# Antibody Fv variants against a bacterial mRNA interferase

Target, a bacterial mRNA interferase: MGVVAKRFDVFLVNLDPTIGSEIQKTRPCVIVSPDEMNRYISTVIIAPMTTRGRIYPTRVICQFQGKDGQIVIDQIRTVDKSRLVKKIGQISQEEQREVLDILAEMFAE

Starting Fv, with heavy (H:) and light (L:) chains each numbered sequentially: VH: EVTLKESGPALVKPTQTLTLTCTFSGFSVETGQLRAGWIRQPPGKALEWLANIIALGRKYYNPSLKNRLTISKDTSKNQVVLTMTNMDPVDTATYYCARTDSRVLRVWGQGTMVTVSS VL: DIQMTQSPSSLSASVGDRVTITCLASEDIKNWLAWYQQKPGKAPKLLIYAASNLQSGVPSRFSGSGSGTDYTLTISSLQPEDFATYYCQQDRNYPFTFGGGTKVEIK

Predicted starting complex, target first:
Amino acid sequence: MGVVAKRFDVFLVNLDPTIGSEIQKTRPCVIVSPDEMNRYISTVIIAPMTTRGRIYPTRVICQFQGKDGQIVIDQIRTVDKSRLVKKIGQISQEEQREVLDILAEMFAE
Amino acid sequence: EVTLKESGPALVKPTQTLTLTCTFSGFSVETGQLRAGWIRQPPGKALEWLANIIALGRKYYNPSLKNRLTISKDTSKNQVVLTMTNMDPVDTATYYCARTDSRVLRVWGQGTMVTVSS
Amino acid sequence: DIQMTQSPSSLSASVGDRVTITCLASEDIKNWLAWYQQKPGKAPKLLIYAASNLQSGVPSRFSGSGSGTDYTLTISSLQPEDFATYYCQQDRNYPFTFGGGTKVEIK
């Protein structure tokens, strides 16, 4: 029985090991892969969340559990579901739309 | 606190090109996060959405005006610019810029009245 | 284009009255609707976003409700400063169209 991960859920995710300026350690991350992928594939696509760092156009300003932060769309990555430690919530509807708008803009011509 | 101010000519002759500039100021404005919409309102009439530019620079235009509108941003100046070609007296309106967050027009400038007449 | 039909176009009310303004969308807008207040000579001000979320600094007498194509702005007890024109706007799909406005006047 595996962890049920749905799009826009926030999980604590074990990101170690990492390279360079990638976000490290166990961090809150947003599931950005669609539920049909999440259901059928052993991996999910996540975007890390952080309270630090510069603000870039690829980052979504958010508030989660009373804390201001950013969803780091420029560091999306595929992770095995075994890295998902615990579901800790879901991002707001407005944050969900902004995440999708940024993803669409990043990959548009 | 972000504030926005529109600038441009108050009077434009028919057929001329209007250029409006929206200047962002305030503590929370980030150079890489310029995003805005332009809205107009003819005297005594309803609001009309014109264009949006979002954080990575993708642009959206009102289809009824898309051949006449250009929106752009200059991150180094904290500015968003709207250009509208072939002005006509029916384009007389107050023009507003507004900062968008998730498509919502959260902070509005004061507006600038543009009169189109010979 | 999604058409927004706002009603009534005007209404008269007294201080303390409950006021209801409606907005009908020509198709399902999935709660992506905002309400703006505009006083004469002033820029619009955001009141409600995503159909029901109160913008920071807006008094709690304002509320939004609805789903699908039918949306409502309610002012539970009208105050003197609430006499203004109100606009809905859908932001589901471009062009992000406004309703025609509702002018709330002193009875």
């Amino acid at each position: 029985m595996g962890v049920v991960a749905k799009r826009f859920d926030v999980f604590l995710v074990n990101l170690d090991p990492t390279i360079g300026s990638e976000i490290q350690k166990t961090r809150p991350c947003v599931i950005v892969s669609p539920d049909e992928m999440n259901r059928y594939i052993s991996t999910v696509i996540i975007a890390p969340m952080t309270t630090r760092g510069r603000i870039y156009p690829t980052r979504v300003i958010c508030q989660f559990q009373g804390k201001d932060g950013q969803i780091v769309i420029d560091q999306i990555r595929t992770v095995d579901k075994s890295r998902l430690v615990k579901k800790i919530g879901q991002i707001s509807q407005e944050e969900q739309r902004e995440v999708l708008d940024i993803l669409a803009e990043m990959f548009a011509e | 606190e972000v504030t926005l101010k529109e600038s441009g000519p108050a009077l434009v002759k028919p057929t001329q090109t209007l250029t409006l500039t929206c200047t962002f100021s305030g503590f929370s404005v980030e150079t890489g996060q310029l995003r805005a919409g332009w809205i107009r309102q003819p005297p005594g009439k309803a609001l009309e959405w014109l264009a949006n530019i979002i954080a990575l620079g993708r642009k959206y235009y009102n289809p009824s005006l898309k051949n006449r509108l250009t929106i752009s941003k200059d991150t180094s100046k904290n500015q968003v610019v709207l250009t509208m070609t072939n002005m006509d007296p029916v384009d007389t309106a107050t023009y507003y810029c507004a900062r968008t967050d998730s498509r919502v027009l959260r902070v509005w400038g004061q507006g600038t009245m543009v009169t189109v007449s010979s | 284009d999604i058409q927004m039909t706002q009603s009534p176009s005007s209404l008269s009310a007294s201080v303390g009255d409950r006021v209801t303004i409606t907005c009908l969308a020509s198709e399902d807008i999935k709660n992506w609707l905002a309400w703006y207040q505009q006083k004469p000579g002033k820029a619009p001000k955001l009141l409600i976003y995503a159909a029901s979320n109160l913008q920071s600094g807006v008094p709690s007498r304002f509320s939004g409700s609805g789903s699908g194509t039918d949306y409502t702005l309610t002012i539970s007890s009208l105050q003197p400063e609430d006499f203004a024109t109100y606009y809905c706007q859908q932001d589901r799909n471009y062009p992000f169209t406004f309703g025609g406005g509702t002018k709330v006047e002193i009875k």

All structures and binding changes here come from a prediction model, and none was measured experimentally.

## Round 1

Three swaps go in together: aspartate in place of H:Glu30, tyrosine in place of H:Leu56 and tryptophan in place of L:Asp91. In the starting parent, H:Glu30 rests on target Ile55, and H:Leu56 lies against target Pro57, Thr58, Glu105 and Met106. L:Asp91 holds target Arg97 through a salt bridge and a backbone hydrogen bond.

The result is a large predicted loss, and the parent stays. The variant has no reliable pose. Added bulk or the missing salt bridge could be responsible, but this round cannot separate them.

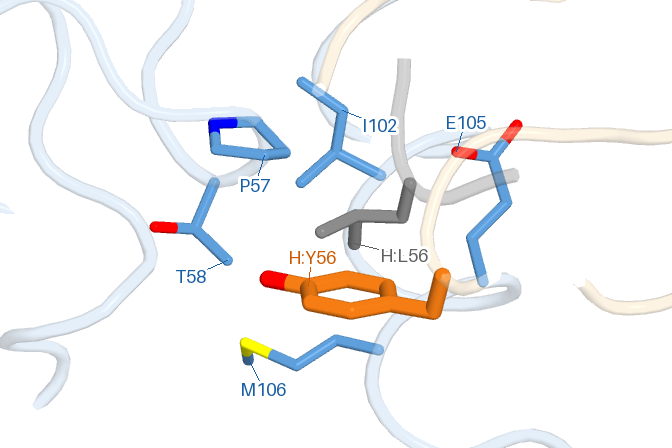
Tyrosine in place of H:Leu56 near target Pro57, Thr58, Glu105 and Met106, with the old side chain gray, the new one orange and target residues blue. Only one of the repeated predictions is pictured each time, with dashes for its possible hydrogen bonds; the discussion ignores those that don't recur across predictions.

## Round 2

This variant has serine in place of H:Gly32, glutamate in place of H:Gln33 and glycine in place of H:Arg103. H:Gly32 grazes target Pro57, while H:Gln33 contacts target Ile55 and hydrogen-bonds to the backbone of Tyr56 and Arg59. H:Arg103 lies along target Arg97 and pairs with Asp101.

The set is predicted to impair binding severely and is dropped. No dependable complex emerges. Removing a positive charge and adding a negative one may suit this acid-rich site poorly, though no swap is isolated.

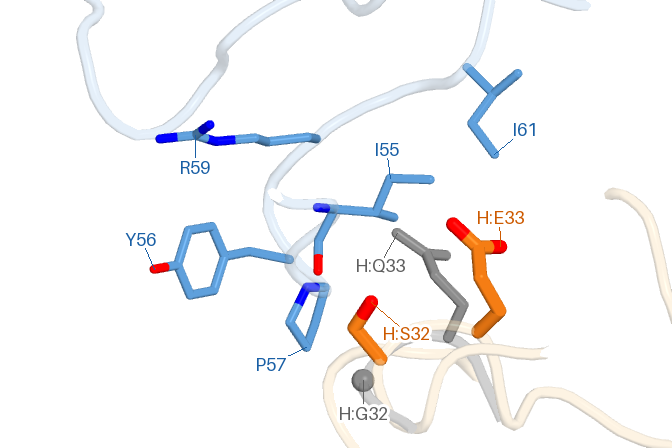
Glutamate in place of H:Gln33 and serine in place of H:Gly32, laid onto the parent's pose beside target Ile55, Tyr56, Pro57 and Arg59.

## Round 3

Aspartate goes in place of L:Arg92, a CDR-L3 residue that only brushes target Arg97.

The swap is predicted to improve binding and joins the parent. L:Asp92 also makes only glancing contact with that arginine. The likely reason is electrostatic: charges act at a distance, so repulsion can become attraction without close packing.

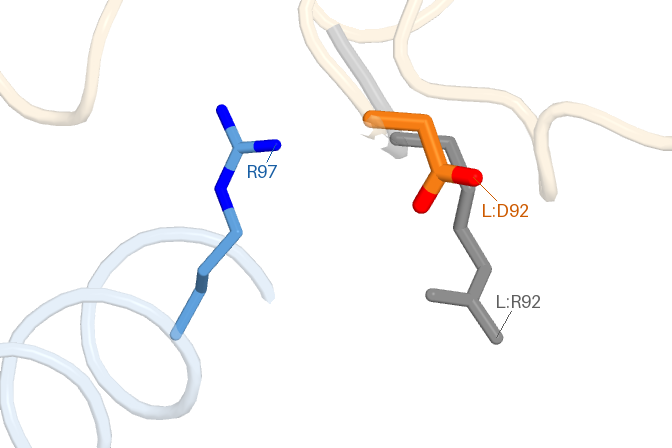
Aspartate in place of L:Arg92, beside target Arg97.

## Round 4

The swap is tyrosine in place of H:Arg58 in CDR-H2. The arginine leans on target Glu105 and hydrogen-bonds to it through the backbone.

A predicted loss follows, so arginine stays. Tyrosine keeps the packing but lacks the hydrogen bond, and its neutral ring probably complements the glutamate less well than a positive side chain.

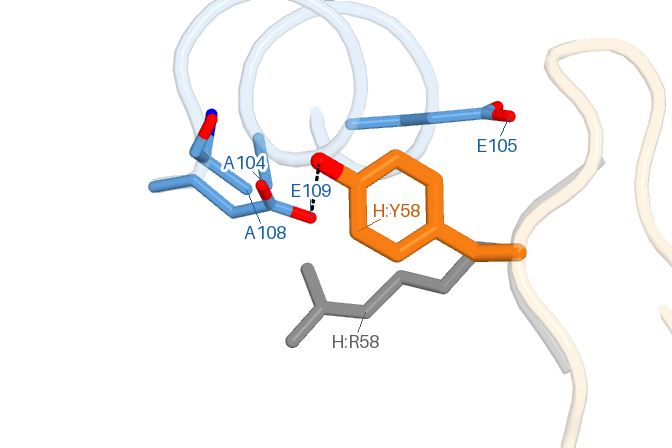
Tyrosine in place of H:Arg58, near target Ala104, Glu105, Ala108 and Glu109.

## Round 5

Serine goes in place of L:Asn93, a CDR-L3 residue with no persistent target contact.

Predicted binding is essentially unchanged, and the parent is kept. Serine does not engage the target either, as might be expected when one small polar residue replaces another outside the contact surface.

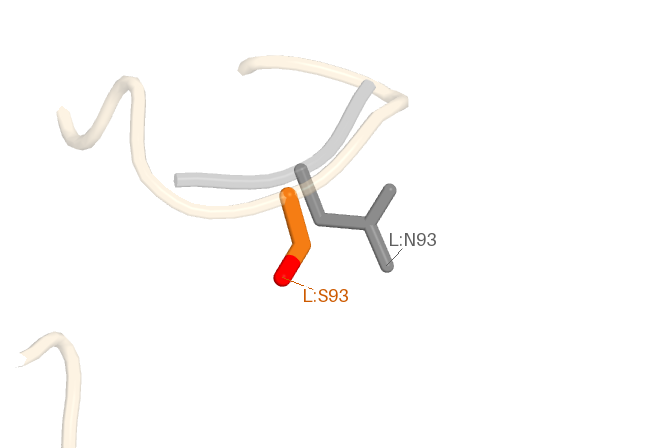
Serine in place of L:Asn93, with no target residue close enough to draw.

## Round 6

This round puts leucine in place of H:Arg103 in CDR-H3. The arginine forms a salt bridge with target Asp101 and lies against target Arg97 despite their like charges.

The predicted loss is large, and the swap is discarded. The Fv cannot be placed with confidence. Leucine removes the like-charge pairing but offers the aspartate no partner, suggesting that the salt bridge outweighs any repulsion.

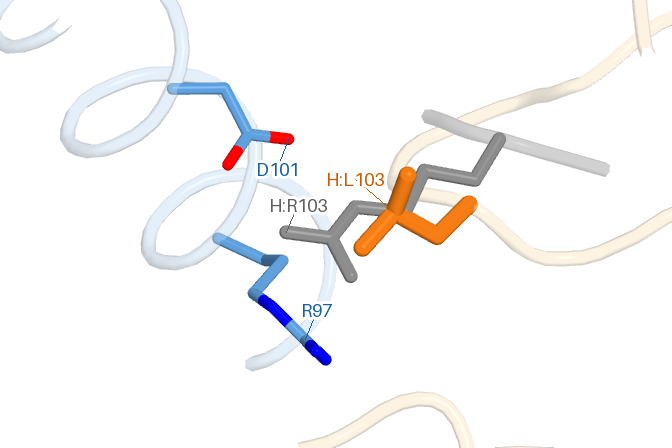
Leucine in place of H:Arg103, beside target Arg97 and Asp101.

## Round 7

Tryptophan goes in place of H:Leu56. This CDR-H2 leucine nestles among target Pro57, Thr58, Glu105 and Met106, with a backbone hydrogen bond to the glutamate.

The swap is predicted to impair binding sharply, so leucine remains. There is no trustworthy pose to inspect, but a rigid indole may be too large for this hollow. Tyrosine could have met the same difficulty in round 1.

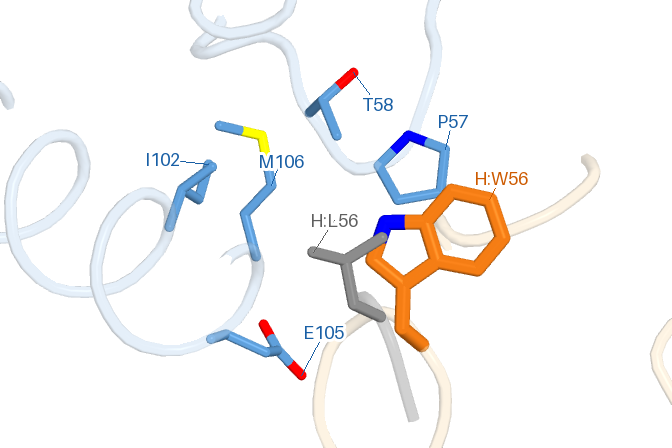
Tryptophan in place of H:Leu56, among target Pro57, Thr58, Ile102, Glu105 and Met106.

## Round 8

The variant carries tyrosine in place of H:Thr31, lysine in place of H:Ile54 and lysine in place of H:Ser102. In the parent, H:Thr31 skims target Ile55, H:Ile54 rests against target Glu105, and the backbone of H:Ser102 hydrogen-bonds to target Arg97.

Together they give a predicted gain, and all three are carried forward. H:Lys54 forms a salt bridge with target Asp101. H:Lys102 keeps the backbone bond, stretches along target Glu94, Glu95 and Glu98, and hydrogen-bonds to the backbone of target Ile61. H:Tyr31 only grazes target Ile55, Tyr56 and Pro57.

Elsewhere, H:Arg106 gains a salt bridge with target Glu94, while hydrogen bonds from H:Gln33 to target Tyr56 and from L:Asn53 to target Glu94 disappear. Long, positive side chains plausibly suit the acidic helix, although no single swap can take the credit.

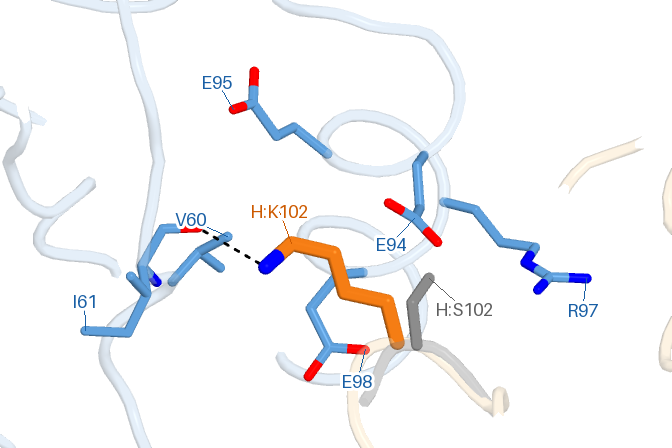
Lysine in place of H:Ser102, among target Ile61, Glu94, Glu95, Arg97 and Glu98.

## Round 9

Glutamine goes in place of H:Arg106, the CDR-H3 residue now paired with target Glu94.

This is predicted to impair binding, and the parent stands. Glutamine makes no lasting target contact. L:Ala50 now touches target Glu94 and L:Asn53 hydrogen-bonds to it, but these neutral contacts apparently do not make up for the missing charge.

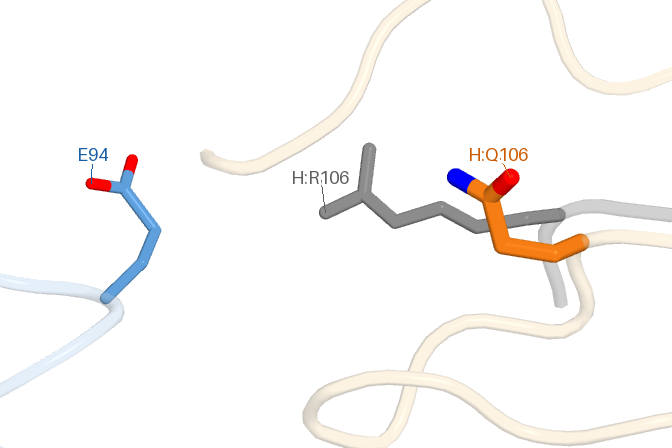
Glutamine in place of H:Arg106, near target Glu94.

## Round 10

Tryptophan in place of L:Asp91 is tested alone. The CDR-L3 aspartate engages target Arg97 with both its carboxylate and its backbone.

The outcome is a large predicted loss, and aspartate is retained. No convincing pose is found. Tryptophan cannot form the salt bridge and may also crowd the arginine, so this swap could have contributed to the result in round 1.

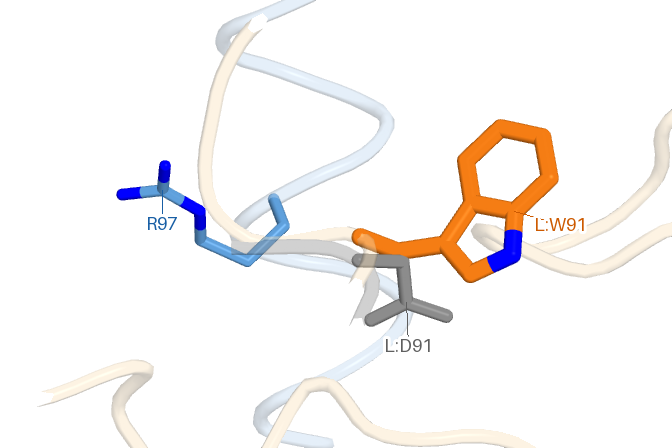
Tryptophan in place of L:Asp91, beside target Arg97.

## Round 11

The swap is methionine in place of H:Gln33 in CDR-H1. In the current parent, the glutamine makes only faint contact with target Ile55 and Pro57.

Predicted binding stays about level, so the swap is not adopted. Methionine settles against target Ile55 and Tyr56, but extra packing on this loop seems to add little.

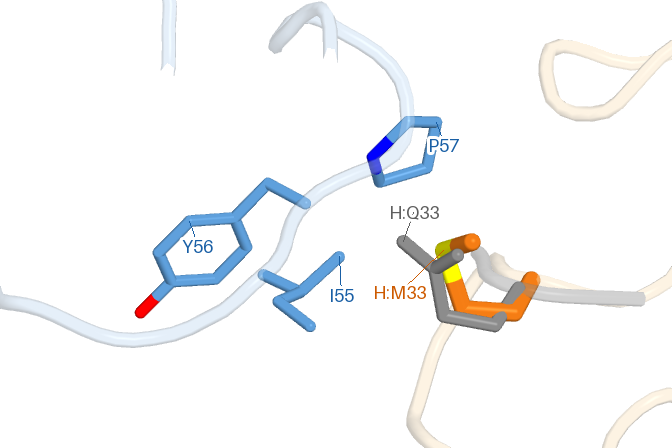
Methionine in place of H:Gln33, next to target Ile55, Tyr56 and Pro57.

## Round 12

This round combines arginine in place of H:Lys54, glutamate in place of H:Arg103 and methionine in place of L:Asp91. Both heavy-chain residues form salt bridges with target Asp101, and L:Asp91 forms one with target Arg97.

The combination is predicted to impair binding greatly and is set aside. Its pose is too uncertain to read. Rounds 6 and 10 cast suspicion on the glutamate and methionine, since each removes a charge pair at a sensitive position. The glutamate may also repel target Asp101.

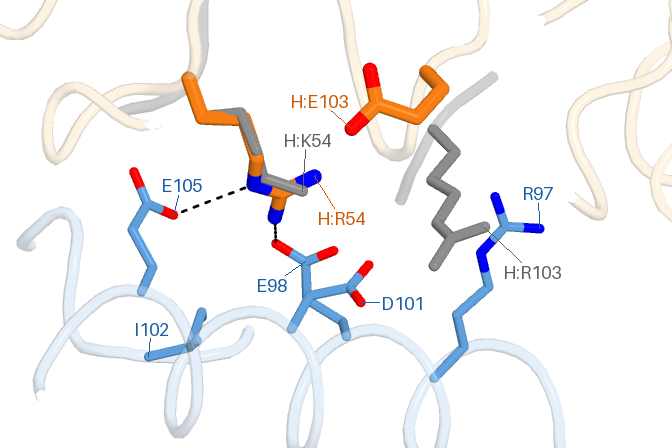
Arginine in place of H:Lys54 and glutamate in place of H:Arg103, near target Arg97, Glu98, Asp101 and Glu105.

## Round 13

Glutamate goes in place of H:Phe27, a CDR-H1 residue without a stable target contact.

The prediction shows no appreciable change, and phenylalanine stays. Glutamate likewise finds no steady partner, which probably explains why so different a side chain matters so little.

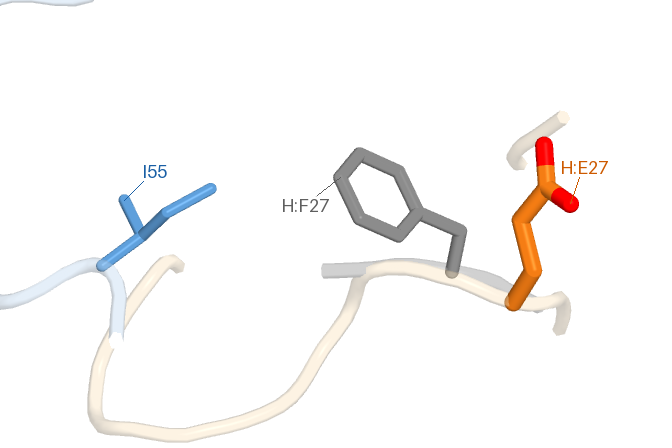
Glutamate in place of H:Phe27, with target Ile55.

## Round 14

The swaps are alanine in place of H:Gln33, asparagine in place of H:Asp101 and tryptophan in place of L:Asp92. H:Gln33 brushes target Ile55 and Pro57, L:Asp92 lightly touches target Arg97, and H:Asp101 has no consistent target contact.

A large predicted loss leaves the parent as it is. The variant has no well-defined pose, and the sparse original contacts do not explain the size of the effect. Lost attraction to target Arg97 or an altered CDR-H3 shape are possibilities.

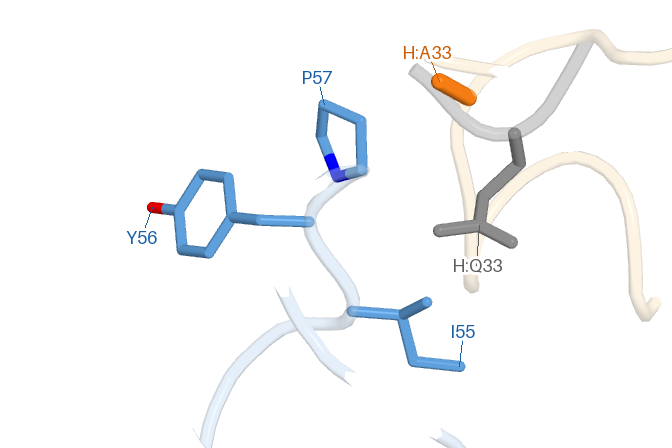
Alanine in place of H:Gln33, laid onto the parent's pose beside target Ile55, Tyr56 and Pro57.

## Round 15

Arginine in place of H:Lys54 is tested alone. The lysine forms a salt bridge with target Asp101.

The swap is predicted to improve binding and is kept. H:Arg54 forms salt bridges with target Glu98 and Glu105 and lies against the latter. Its broad guanidinium group can span acids on separate helical turns. That apparently outweighs losing the backbone hydrogen bonds from H:Leu56 and H:Gly57 to target Glu105, and the salt bridge from H:Arg106 to target Glu94. The predicted loss in round 12 therefore probably comes from the other swaps.

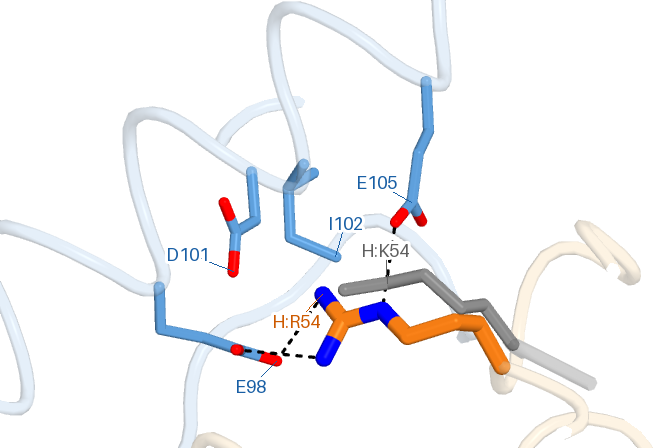
Arginine in place of H:Lys54, beside target Glu98, Asp101, Ile102 and Glu105.

## The best design and what the target favors

The round 15 variant ranks highest, with a large predicted gain over the start and a confidently modelled interface. It carries H:Tyr31, H:Arg54, H:Lys102 and L:Asp92.

Final Fv: VH: EVTLKESGPALVKPTQTLTLTCTFSGFSVEYGQLRAGWIRQPPGKALEWLANIRALGRKYYNPSLKNRLTISKDTSKNQVVLTMTNMDPVDTATYYCARTDKRVLRVWGQGTMVTVSS VL: DIQMTQSPSSLSASVGDRVTITCLASEDIKNWLAWYQQKPGKAPKLLIYAASNLQSGVPSRFSGSGSGTDYTLTISSLQPEDFATYYCQQDDNYPFTFGGGTKVEIK

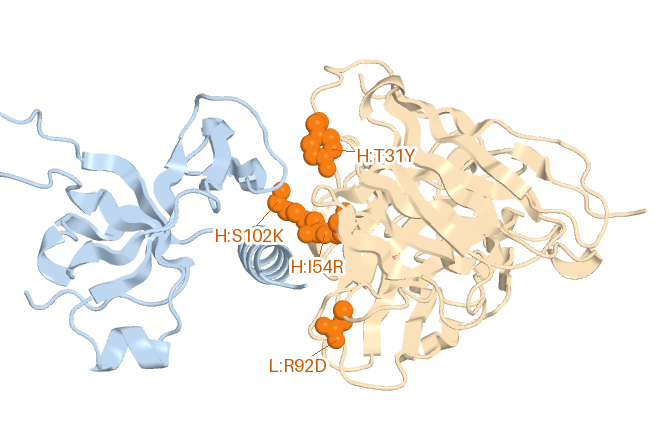
The whole final complex, with the target pale blue, the binder pale orange and side chains that differ from the start as orange spheres.

The predictions favor a binder that matches the charges along the target helix from Gln93 to Met106. Long, positive side chains suit its acids: H:Arg54 for target Glu98 and Glu105, H:Arg103 for target Asp101, and probably H:Lys102, never tested alone, beside target Glu94, Glu95 and Glu98. H:Arg58 and H:Arg106 also outrank their neutral replacements, although neither forms a salt bridge in the final model.

Target Arg97 calls for negative charge, with L:Asp91 as its direct partner and L:Asp92 nearby. H:Leu56 supplies a medium-sized aliphatic side chain against target Pro57 and Thr58. L:Trp32 and L:Tyr49 add aromatic packing around target Glu94, though neither was varied.

The predictions disfavor bulky aromatics in place of H:Leu56 or L:Asp91, and removal of the charge from H:Arg103 or L:Asp91. The single swaps at H:Phe27, H:Gln33 and L:Asn93, on or beyond the edge of the interface, make little predicted difference.